# Design review: a minibinder for a YcaO domain-containing protein

The target was a YcaO domain-containing protein from Pseudomonadota, and the sequence used may represent just one domain. The site spanned several helices and adjoining loops, combining a hydrophobic pocket with basic and amide side chains.

Target sequence: MMNTPTLEVLSLLEYRLRAVAIGHLALRHSAAWDEVPSIEIFFDGKQVIEGKATAFTNGAVESAIVHCRALLEFLGLGLKEKSQTELIEIPNRRRNDDIGIEHFPGLSKLTVQRTVQAYPGLKDEAEAALAFAVYLANKGLAHTTSSFTKHDQGSELLEIAFRGVPTLVVNNFYVPLGIKPPNYKLQGRECDVKVKI

Starting minibinder, 81 residues: GLTKEDKKAAKKILAAVLKALKEAGYGFYSIYEILDYAAEGVDIKFGDDEKKKEEALKFLKEILVELDKNGIDIFNALIEN

Predicted structure:
């Protein structure tokens, strides 16, 4: 059907990838705080908004959760019914107006096994993290983001998911099509942590 | 191109990177991130030979893509041979 992704498809993917990266940054800052800091927002050098950082970082994390689900669905993955920890491969049929990875030449929906093979740690941990992001998106966001101020199991699973979902899109869509992935990591500087080798 | 010895050296670099990433346990790594780590070792091995460095990284990318295409777990694969 499609030989080359349209500009509209590429722009949508870039938008979602950027949203996940911004939420990833917000999550990492939230995990590092002992006390919620103040935030000041400047438009053209003039301070226009101030408040607690969570007024803005919670929204970024919630947006990332929604976009992770959308990107996983694009890759062909969903949440197993009534599960918080298990992915399922989306059935063969998509809605007529849905665009998935399998609509592009030489590409197919991901299996769960193929998805987690890009994770060097425990494969069940990778699946649980990705499934957790979808679970939160499915259950509604207003009830799910209030506890991102400290490291906990949910925050650790989201860390894996927010890193993982963009990685999966790069490896399974951009690389095989020979398309340069967008510079979605232009979300600013990480607070104080570089990924260690 | 790369000699047989150059290819063997490049594979050893990749194997060392994958082992280090496995031990770090940080999460998912893209092929580009793996190649970025490998580029440091390729720089050391091939020095100022920019053509060999480019060819080595292209060779390693082809390996990673082929292994992924065949469903092989790259963090547990034997690459050194």
């Amino acid at each position: 059907m499609m030989n080359t992704p349209t500009l509209e498809v590429l722009s949508l993917l870039e938008y979602r990838l950027r949203a996940v990266a911004i939420g990833h940054l917000a999550l990492r800052h939230s995990a590092a705080w002992d006390e919620v800091p103040s935030i000041e927002i400047f438009f053209d050098g003039k301070q226009v908004i101030e408040g607690k950082a969570t007024a803005f970082t919670n929204g970024a994390v919630e947006s990332a959760i929604v976009h992770c689900r959308a990107l996983l669905e694009f890759l062909g993955l969903g949440l197993k019914e009534k599960s918080q920890t298990e992915l399922i491969e989306i059935p063969n049929r998509r809605r007529n107006d849905d665009i998935g990875i399998e609509h592009f030449p030489g590409l197919s929906k991901l299996t769960v096994q193929r998805t987690v093979q890009a994770y060097p740690g425990l494969k069940d941990e990778a699946e649980a993290a990705l499934a957790f992001a979808v679970y939160l998106a499915n259950k509604g966001l207003a009830h799910t983001t209030s506890s991102f101020t400290k490291h906990d199991q949910g925050s650790e699973l989201l860390e894996i998911a927010f890193r993982g979902v963009p990685t999966l899109v790069v490896n399974n869509f951009y690389v095989p099509l020979g398309i340069k992935p967008p510079n979605y990591k232009l979300q600013g500087r990480e607070c104080d942590v570089k990924v260690k080798i | 191109g790369l000699t047989k010895e150059d290819k063997k050296a490049a594979k050893k670099i990749l194997a060392a990177v994958l082992k280090a990433l496995k031990e770090a346990g940080y999460g998912f790594y893209s092929i580009y991130e793996i190649l970025d780590y490998a580029a440091e070792g390729v720089d050391i091995k091939f020095g100022d030979d920019e053509k060999k460095k480019e060819e080595a990284l292209k060779f390693l990318k082809e390996i990673l893509v082929e292994l992924d295409k065949n469903g092989i777990d790259i963090f547990n694969a034997l690459i050194e041979n």

All structures and binding effects were computed rather than measured, so they may be mistaken.

## The binder's first loop and second helix

The first mutant was F28I+S30V. Binder Phe28 sat in a pocket that included target Ala118, Tyr119, Ile160 and Gly164, while binder Ser30 grazed target Thr167, Val170 and Asn171. Compared with the starting design, predicted binding was judged far worse. The mutant could not be placed reliably. A shorter, branched isoleucine may have filled the pocket poorly, although its effect was not separated from the valine's.

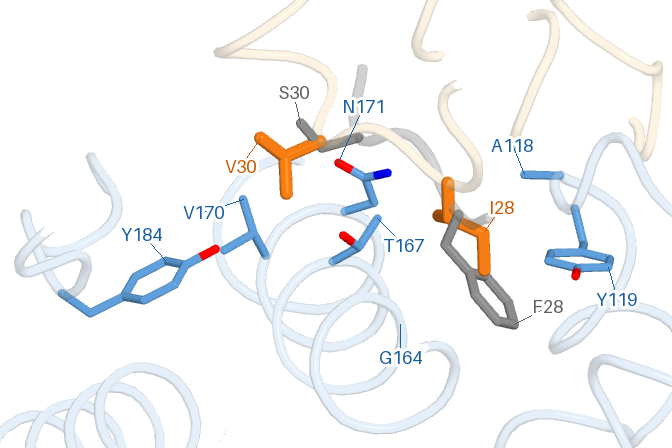
F28I+S30V near target Ala118, Tyr119 and Thr167, with old side chains in gray, new ones in orange and target residues in blue. Dashes in these pictures mark polar contacts in a single prediction; the description keeps to bonds found in a majority of the models.

I31N+K69R changed binder Ile31, which lay against target Val175 and hydrogen-bonded through its backbone to target Asn171, and binder Lys69, which brushed target Arg114. Our model estimated that the pair diminished binding. No dependable complex emerged, but a polar amide was plausibly a poorer partner for target Val175 than isoleucine.

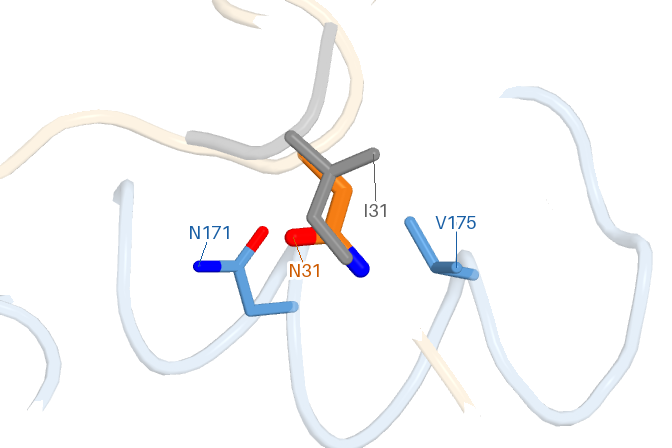
I31N beside target Asn171 and Val175.

E33P+Y37F+F75R replaced three binder residues: Glu33, salt-bridged to target Arg163 and Lys185; Tyr37, in marginal contact with target Val195; and Phe75, resting on target Pro120. The predicted verdict was much worse binding, with no trustworthy binding mode. Proline could not keep the salt bridges and may have distorted the helix, while arginine put a charge at a nonpolar contact.

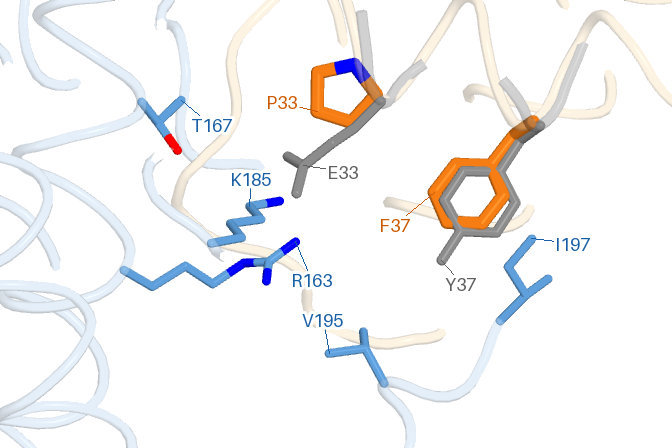
E33P+Y37F laid onto the earlier design's pose, near target Arg163, Lys185 and Val195.

I31T+F75E altered the binder side chains that met target Val175 and Pro120. With these mutations, computed binding came out far weaker than for the starting design. The binder's placement was uncertain. Making both hydrophobic contacts more polar was a likely cause.

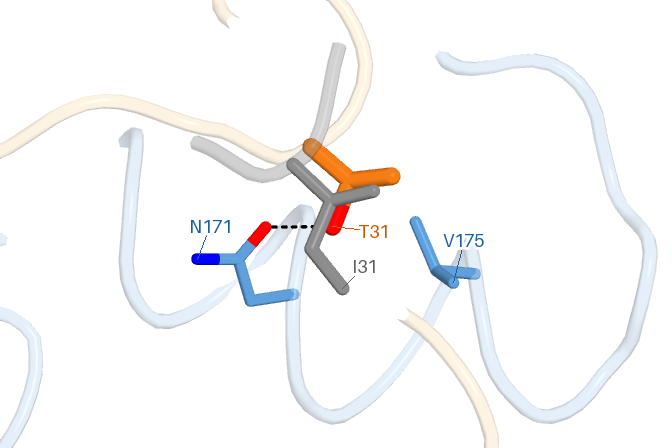
I31T beside target Asn171 and Val175.

Y26M+I31K+E33N changed binder Tyr26, which only skimmed target Arg163, along with the binder's hydrophobic Ile31 and salt-bridging Glu33. The mutations were predicted to compromise affinity severely. No reliable structure resulted, but adding a positive charge and removing a negative one probably suited this basic site poorly.

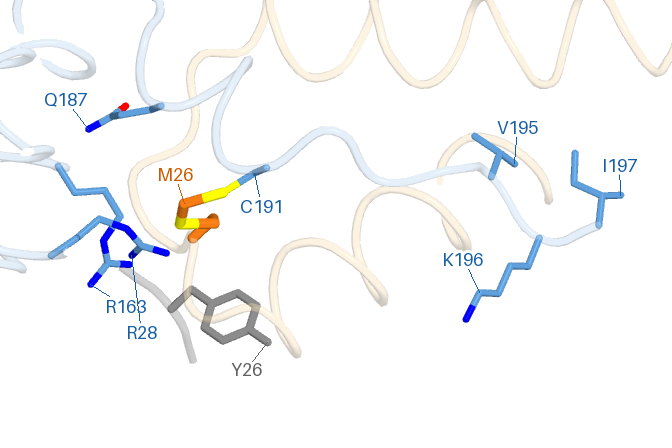
Y26M with target residues including Arg163, Cys191 and Val195.

S30N changed only the binder serine at the edge of target Thr167, Val170 and Asn171. With it in place, modelled binding was about the same as for the starting design. The asparagine packed against target Thr167 and Val170, while binder Phe28 lost contact with target Leu168. These changes may have offset each other, and the mutation was not kept.

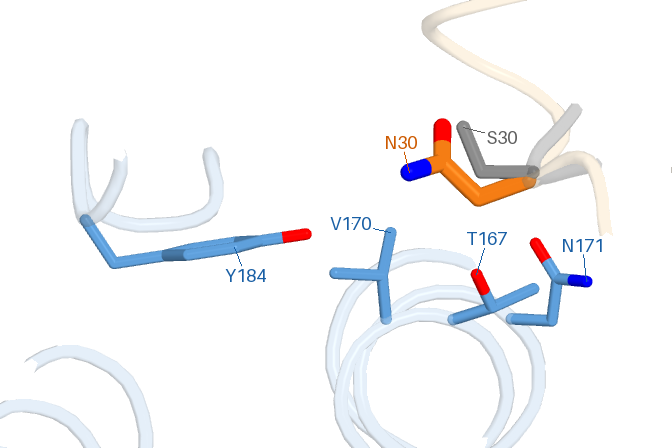
S30N among target Thr167, Val170, Asn171 and Tyr184.

S30E+Y32E+E33D put acids in place of binder Ser30 and Tyr32, the latter lying across target Val170, Val175 and Pro181, and shortened binder Glu33. Against the starting design, its predicted binding was judged worse. The complex was too uncertain to interpret in detail. Charge on a hydrophobic patch, or aspartate's shorter reach, could have contributed.

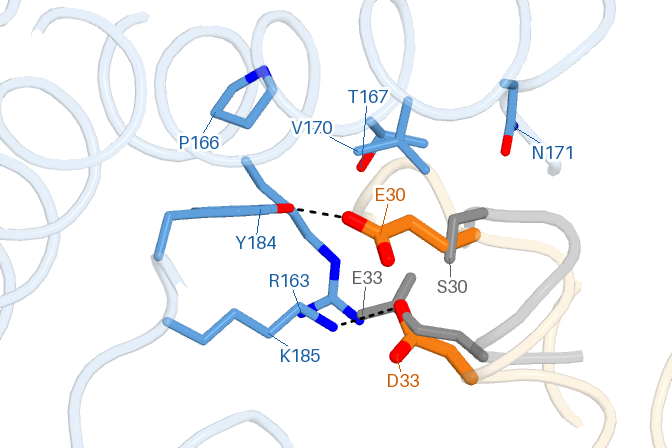
S30E+E33D near target Arg163, Thr167 and Lys185.

## The binder's third helix and the loops at the interface

D68N neutralized binder Asp68, which made a salt bridge and a backbone hydrogen bond to target Arg114 and also hydrogen-bonded to target Gln117. Our model estimated that it greatly boosted binding, and it became the best design so far. Binder Asn68 hydrogen-bonded to the backbone of target Asn171. Target Ala118 also gained a backbone-to-backbone bond with binder Tyr29 and packing from binder Phe75. Unlike a carboxylate, an amide can donate hydrogen bonds, which may have let the binder settle into a fit worth more than the salt bridge.

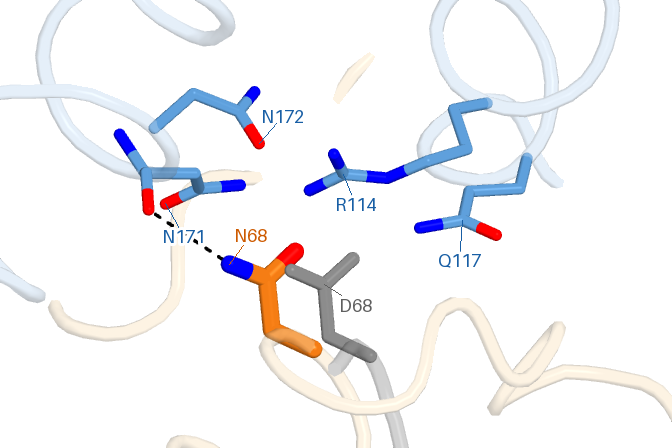
D68N among target Arg114, Gln117, Asn171 and Asn172.

On that background, E33Q+G71V changed binder Glu33, then paired with target Arg163, and binder Gly71, which lightly touched target Gln113, Arg114 and Gln117. The computed verdict was worsened binding. The valine packed against target Gln113 and Arg114, but the glutamine kept only faint contacts. The added packing may not have repaid the lost salt bridge, or the loop may have needed glycine's flexibility.

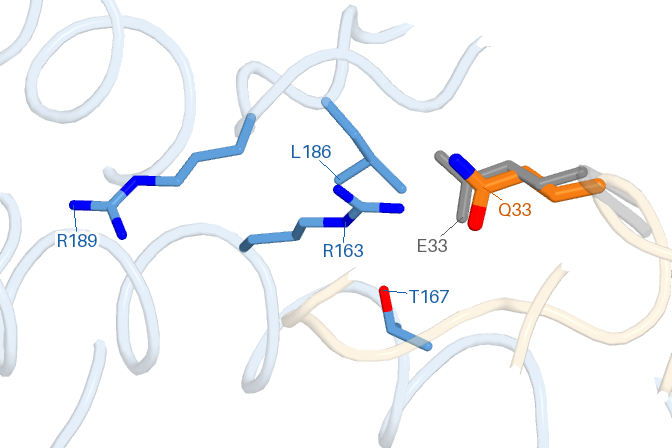
E33Q near target Arg163, Thr167 and Leu186.

E33A+D73V+F75M removed the binder acids paired with target Arg163 and Lys123, and the ring covering target Ala118, Tyr119 and Pro120. Predicted binding came out far weaker than for the best design so far. The alanine had no lasting contact, the valine leaned on target Gln117, and the methionine retained only target Pro120. Binder Gly71 gained a backbone bond to target Gln117, but binder Phe28 lost its own to target Arg163. The losses in charge pairing and packing probably added up.

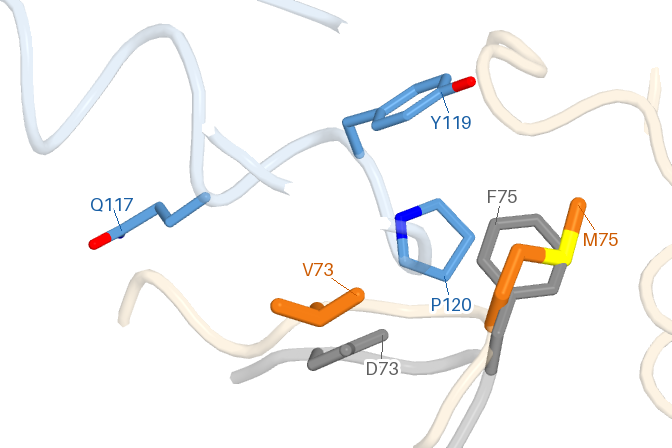
D73V+F75M near target Gln117, Tyr119 and Pro120, with the old binder laid onto the new pose.

Y26W+V65A+I72E replaced binder Tyr26, then against target Glu190 and Cys191, and binder Val65 and Ile72, which grazed target Val175 and Gln117, respectively. The mutations were predicted to boost affinity and were carried forward with D68N. The tryptophan and alanine made only glancing contacts. However, the backbones of binder Leu67, Glu72 and Ile74 now bonded to target Gln117, and binder Ile74 packed against target Ala118. Better seating of this stretch may explain the gain, though no single mutation could be credited.

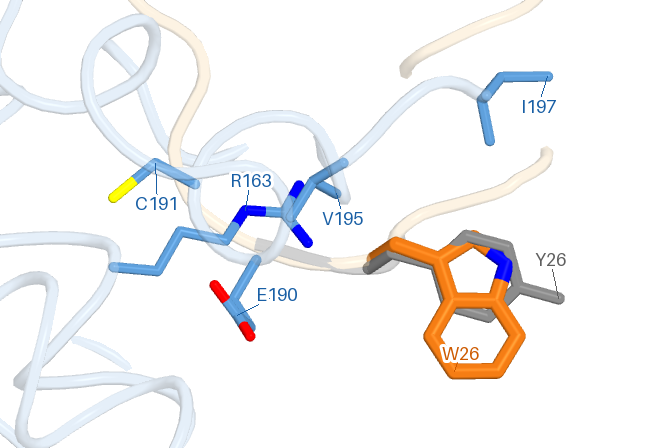
Y26W near target Arg163, Glu190, Cys191 and Val195.

G71S+F75V changed the binder glycine near target Arg114 and the phenylalanine spanning target Ala118 to Pro120. With both in place, modelled binding was far weaker than for the best design so far. The serine met target Arg114, but the valine held no steady contact, and the backbone bonds from binder Tyr29 to target Ala118 and binder Leu67 to target Gln117 disappeared. Valine was probably too short to support this part of the interface.

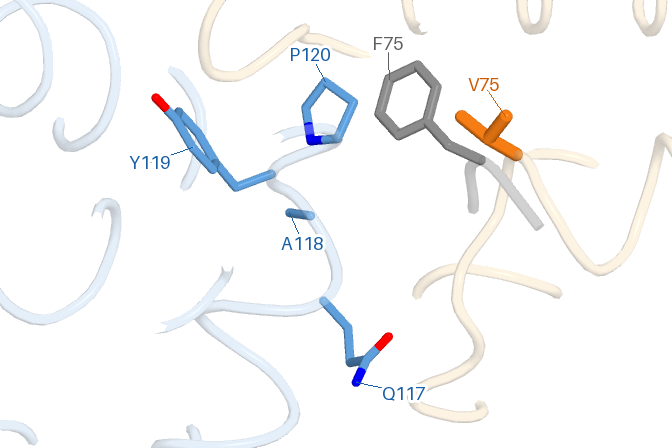
F75V beside target Gln117, Ala118, Tyr119 and Pro120.

A24N+L67V changed binder Ala24, which had no stable target contact, and binder Leu67, whose backbone bonded to target Gln117. Against the best design so far, predicted binding was judged better, and both mutations were kept. The asparagine still lacked a steady contact and the valine only brushed target Gln117, while binder Asn68 gained a backbone bond to target Arg114. These contacts did not clearly explain the gain.

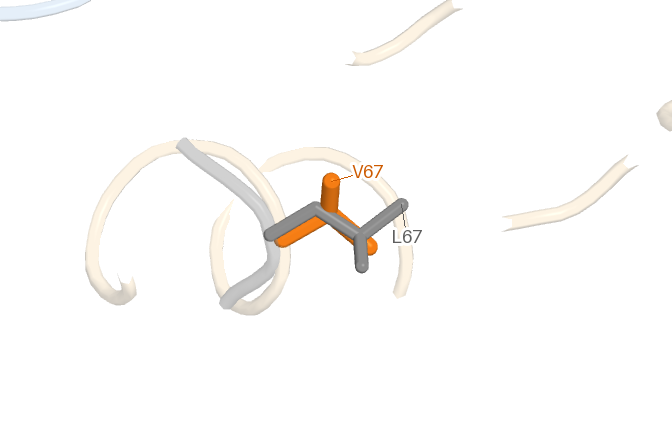
L67V, with no target residue close enough to be drawn.

N68Q lengthened binder Asn68, which bonded through its backbone to target Arg114 and Gln117, and through its side chain to target Asn172 and the backbone of target Asn171. Our model estimated that this diminished binding. The glutamine bonded to target Gln117 and Asn172 but lost the bonds to target Arg114 and Asn171, and binder Phe28 lost contact with target Ala118. The extra methylene probably carried the amide past its best position.

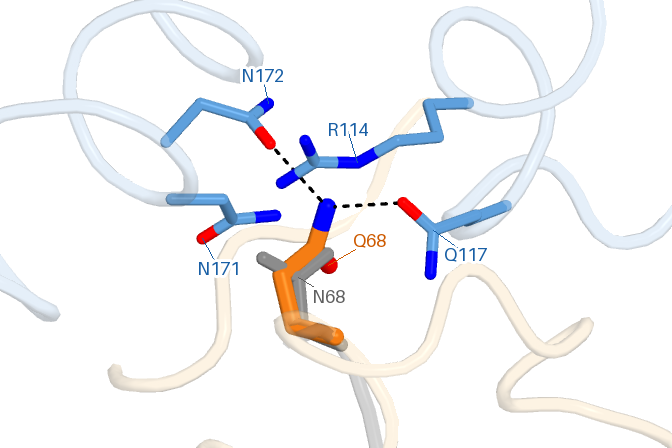
N68Q among target Arg114, Gln117, Asn171 and Asn172.

## The target's hydrophobic pocket and its rim

W26F+F28V+D73P changed binder Trp26, by then against target Glu159, along with the binder's pocket-filling Phe28 and its Asp73, salt-bridged to target Lys123. The predicted verdict was much worse binding, and no convincing complex formed. An underfilled pocket would fit the earlier F28I mutant, although removing the acid or stiffening its loop with proline may also have mattered.

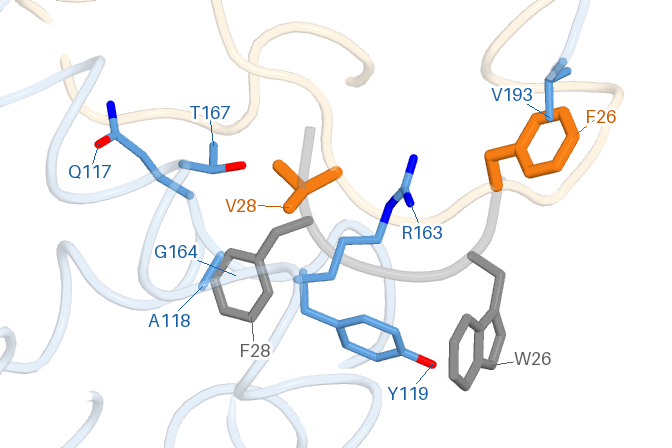
W26F+F28V near target Ala118, Tyr119, Arg163 and Gly164.

F28W+Y32L+G71T altered the binder's pocket residue, its tyrosine on target Val170, Val175 and Pro181, and its glycine, then backbone-bonded to target Gln113. Computed binding came out far weaker than for the best design so far. The tryptophan occupied the pocket and bonded to the backbone of target Ile160, and the leucine kept the tyrosine's partners, but the threonine only grazed target Gln117. Despite some gains elsewhere, binder Glu33, Asn68 and Glu72 lost their links to target Arg163, Asn171 and Gln117, respectively. Extra bulk in the pocket or loop may have shifted the binder.

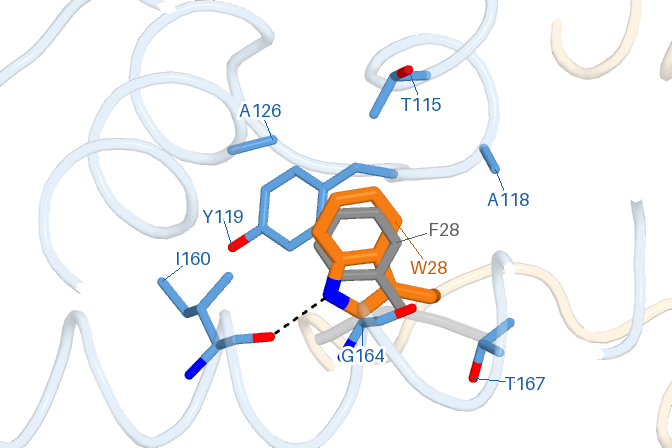
F28W among target Ala118, Tyr119, Ala126, Ile160 and Gly164.

## The whole interface

The best design overall carried A24N+Y26W+V65A+L67V+D68N+I72E. It was predicted to bind far better than the starting design, and its interface was modelled with confidence.

Final sequence: GLTKEDKKAAKKILAAVLKALKENGWGFYSIYEILDYAAEGVDIKFGDDEKKKEEALKFLKEILAEVNKNGEDIFNALIEN

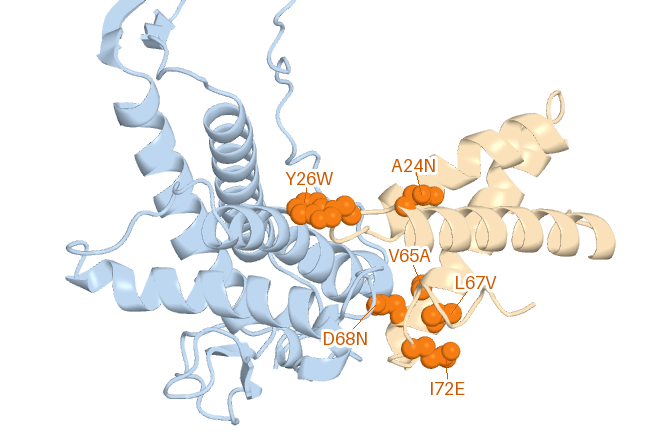
The final complex, with the target in pale blue, the binder in pale orange and side chains that differ from the start as orange spheres.

The predictions favored hydrophobic anchors surrounded by well-placed polar contacts. On the binder, that meant Phe28 in the pocket, Phe75 over target Ala118 to Pro120, and Ile31 and Tyr32 on the patch around target Val175. Binder Glu33 supplied an acid for target Arg163 and Lys185, as binder Asp73 did for target Lys123. These preferences came from combined mutations, so their individual weights remained uncertain.

The clearest predicted preference was for a short, neutral amide at binder position 68, where asparagine beat both aspartate and glutamine in single mutants. Backbone hydrogen bonds to target Gln117 and Ala118 also accompanied gains. The predictions disfavored mutants that resized or replaced either anchoring phenylalanine, put strongly polar or charged residues at binder positions 31 and 32, removed the acids at binder positions 33 and 73, or gave binder Gly71 a side chain.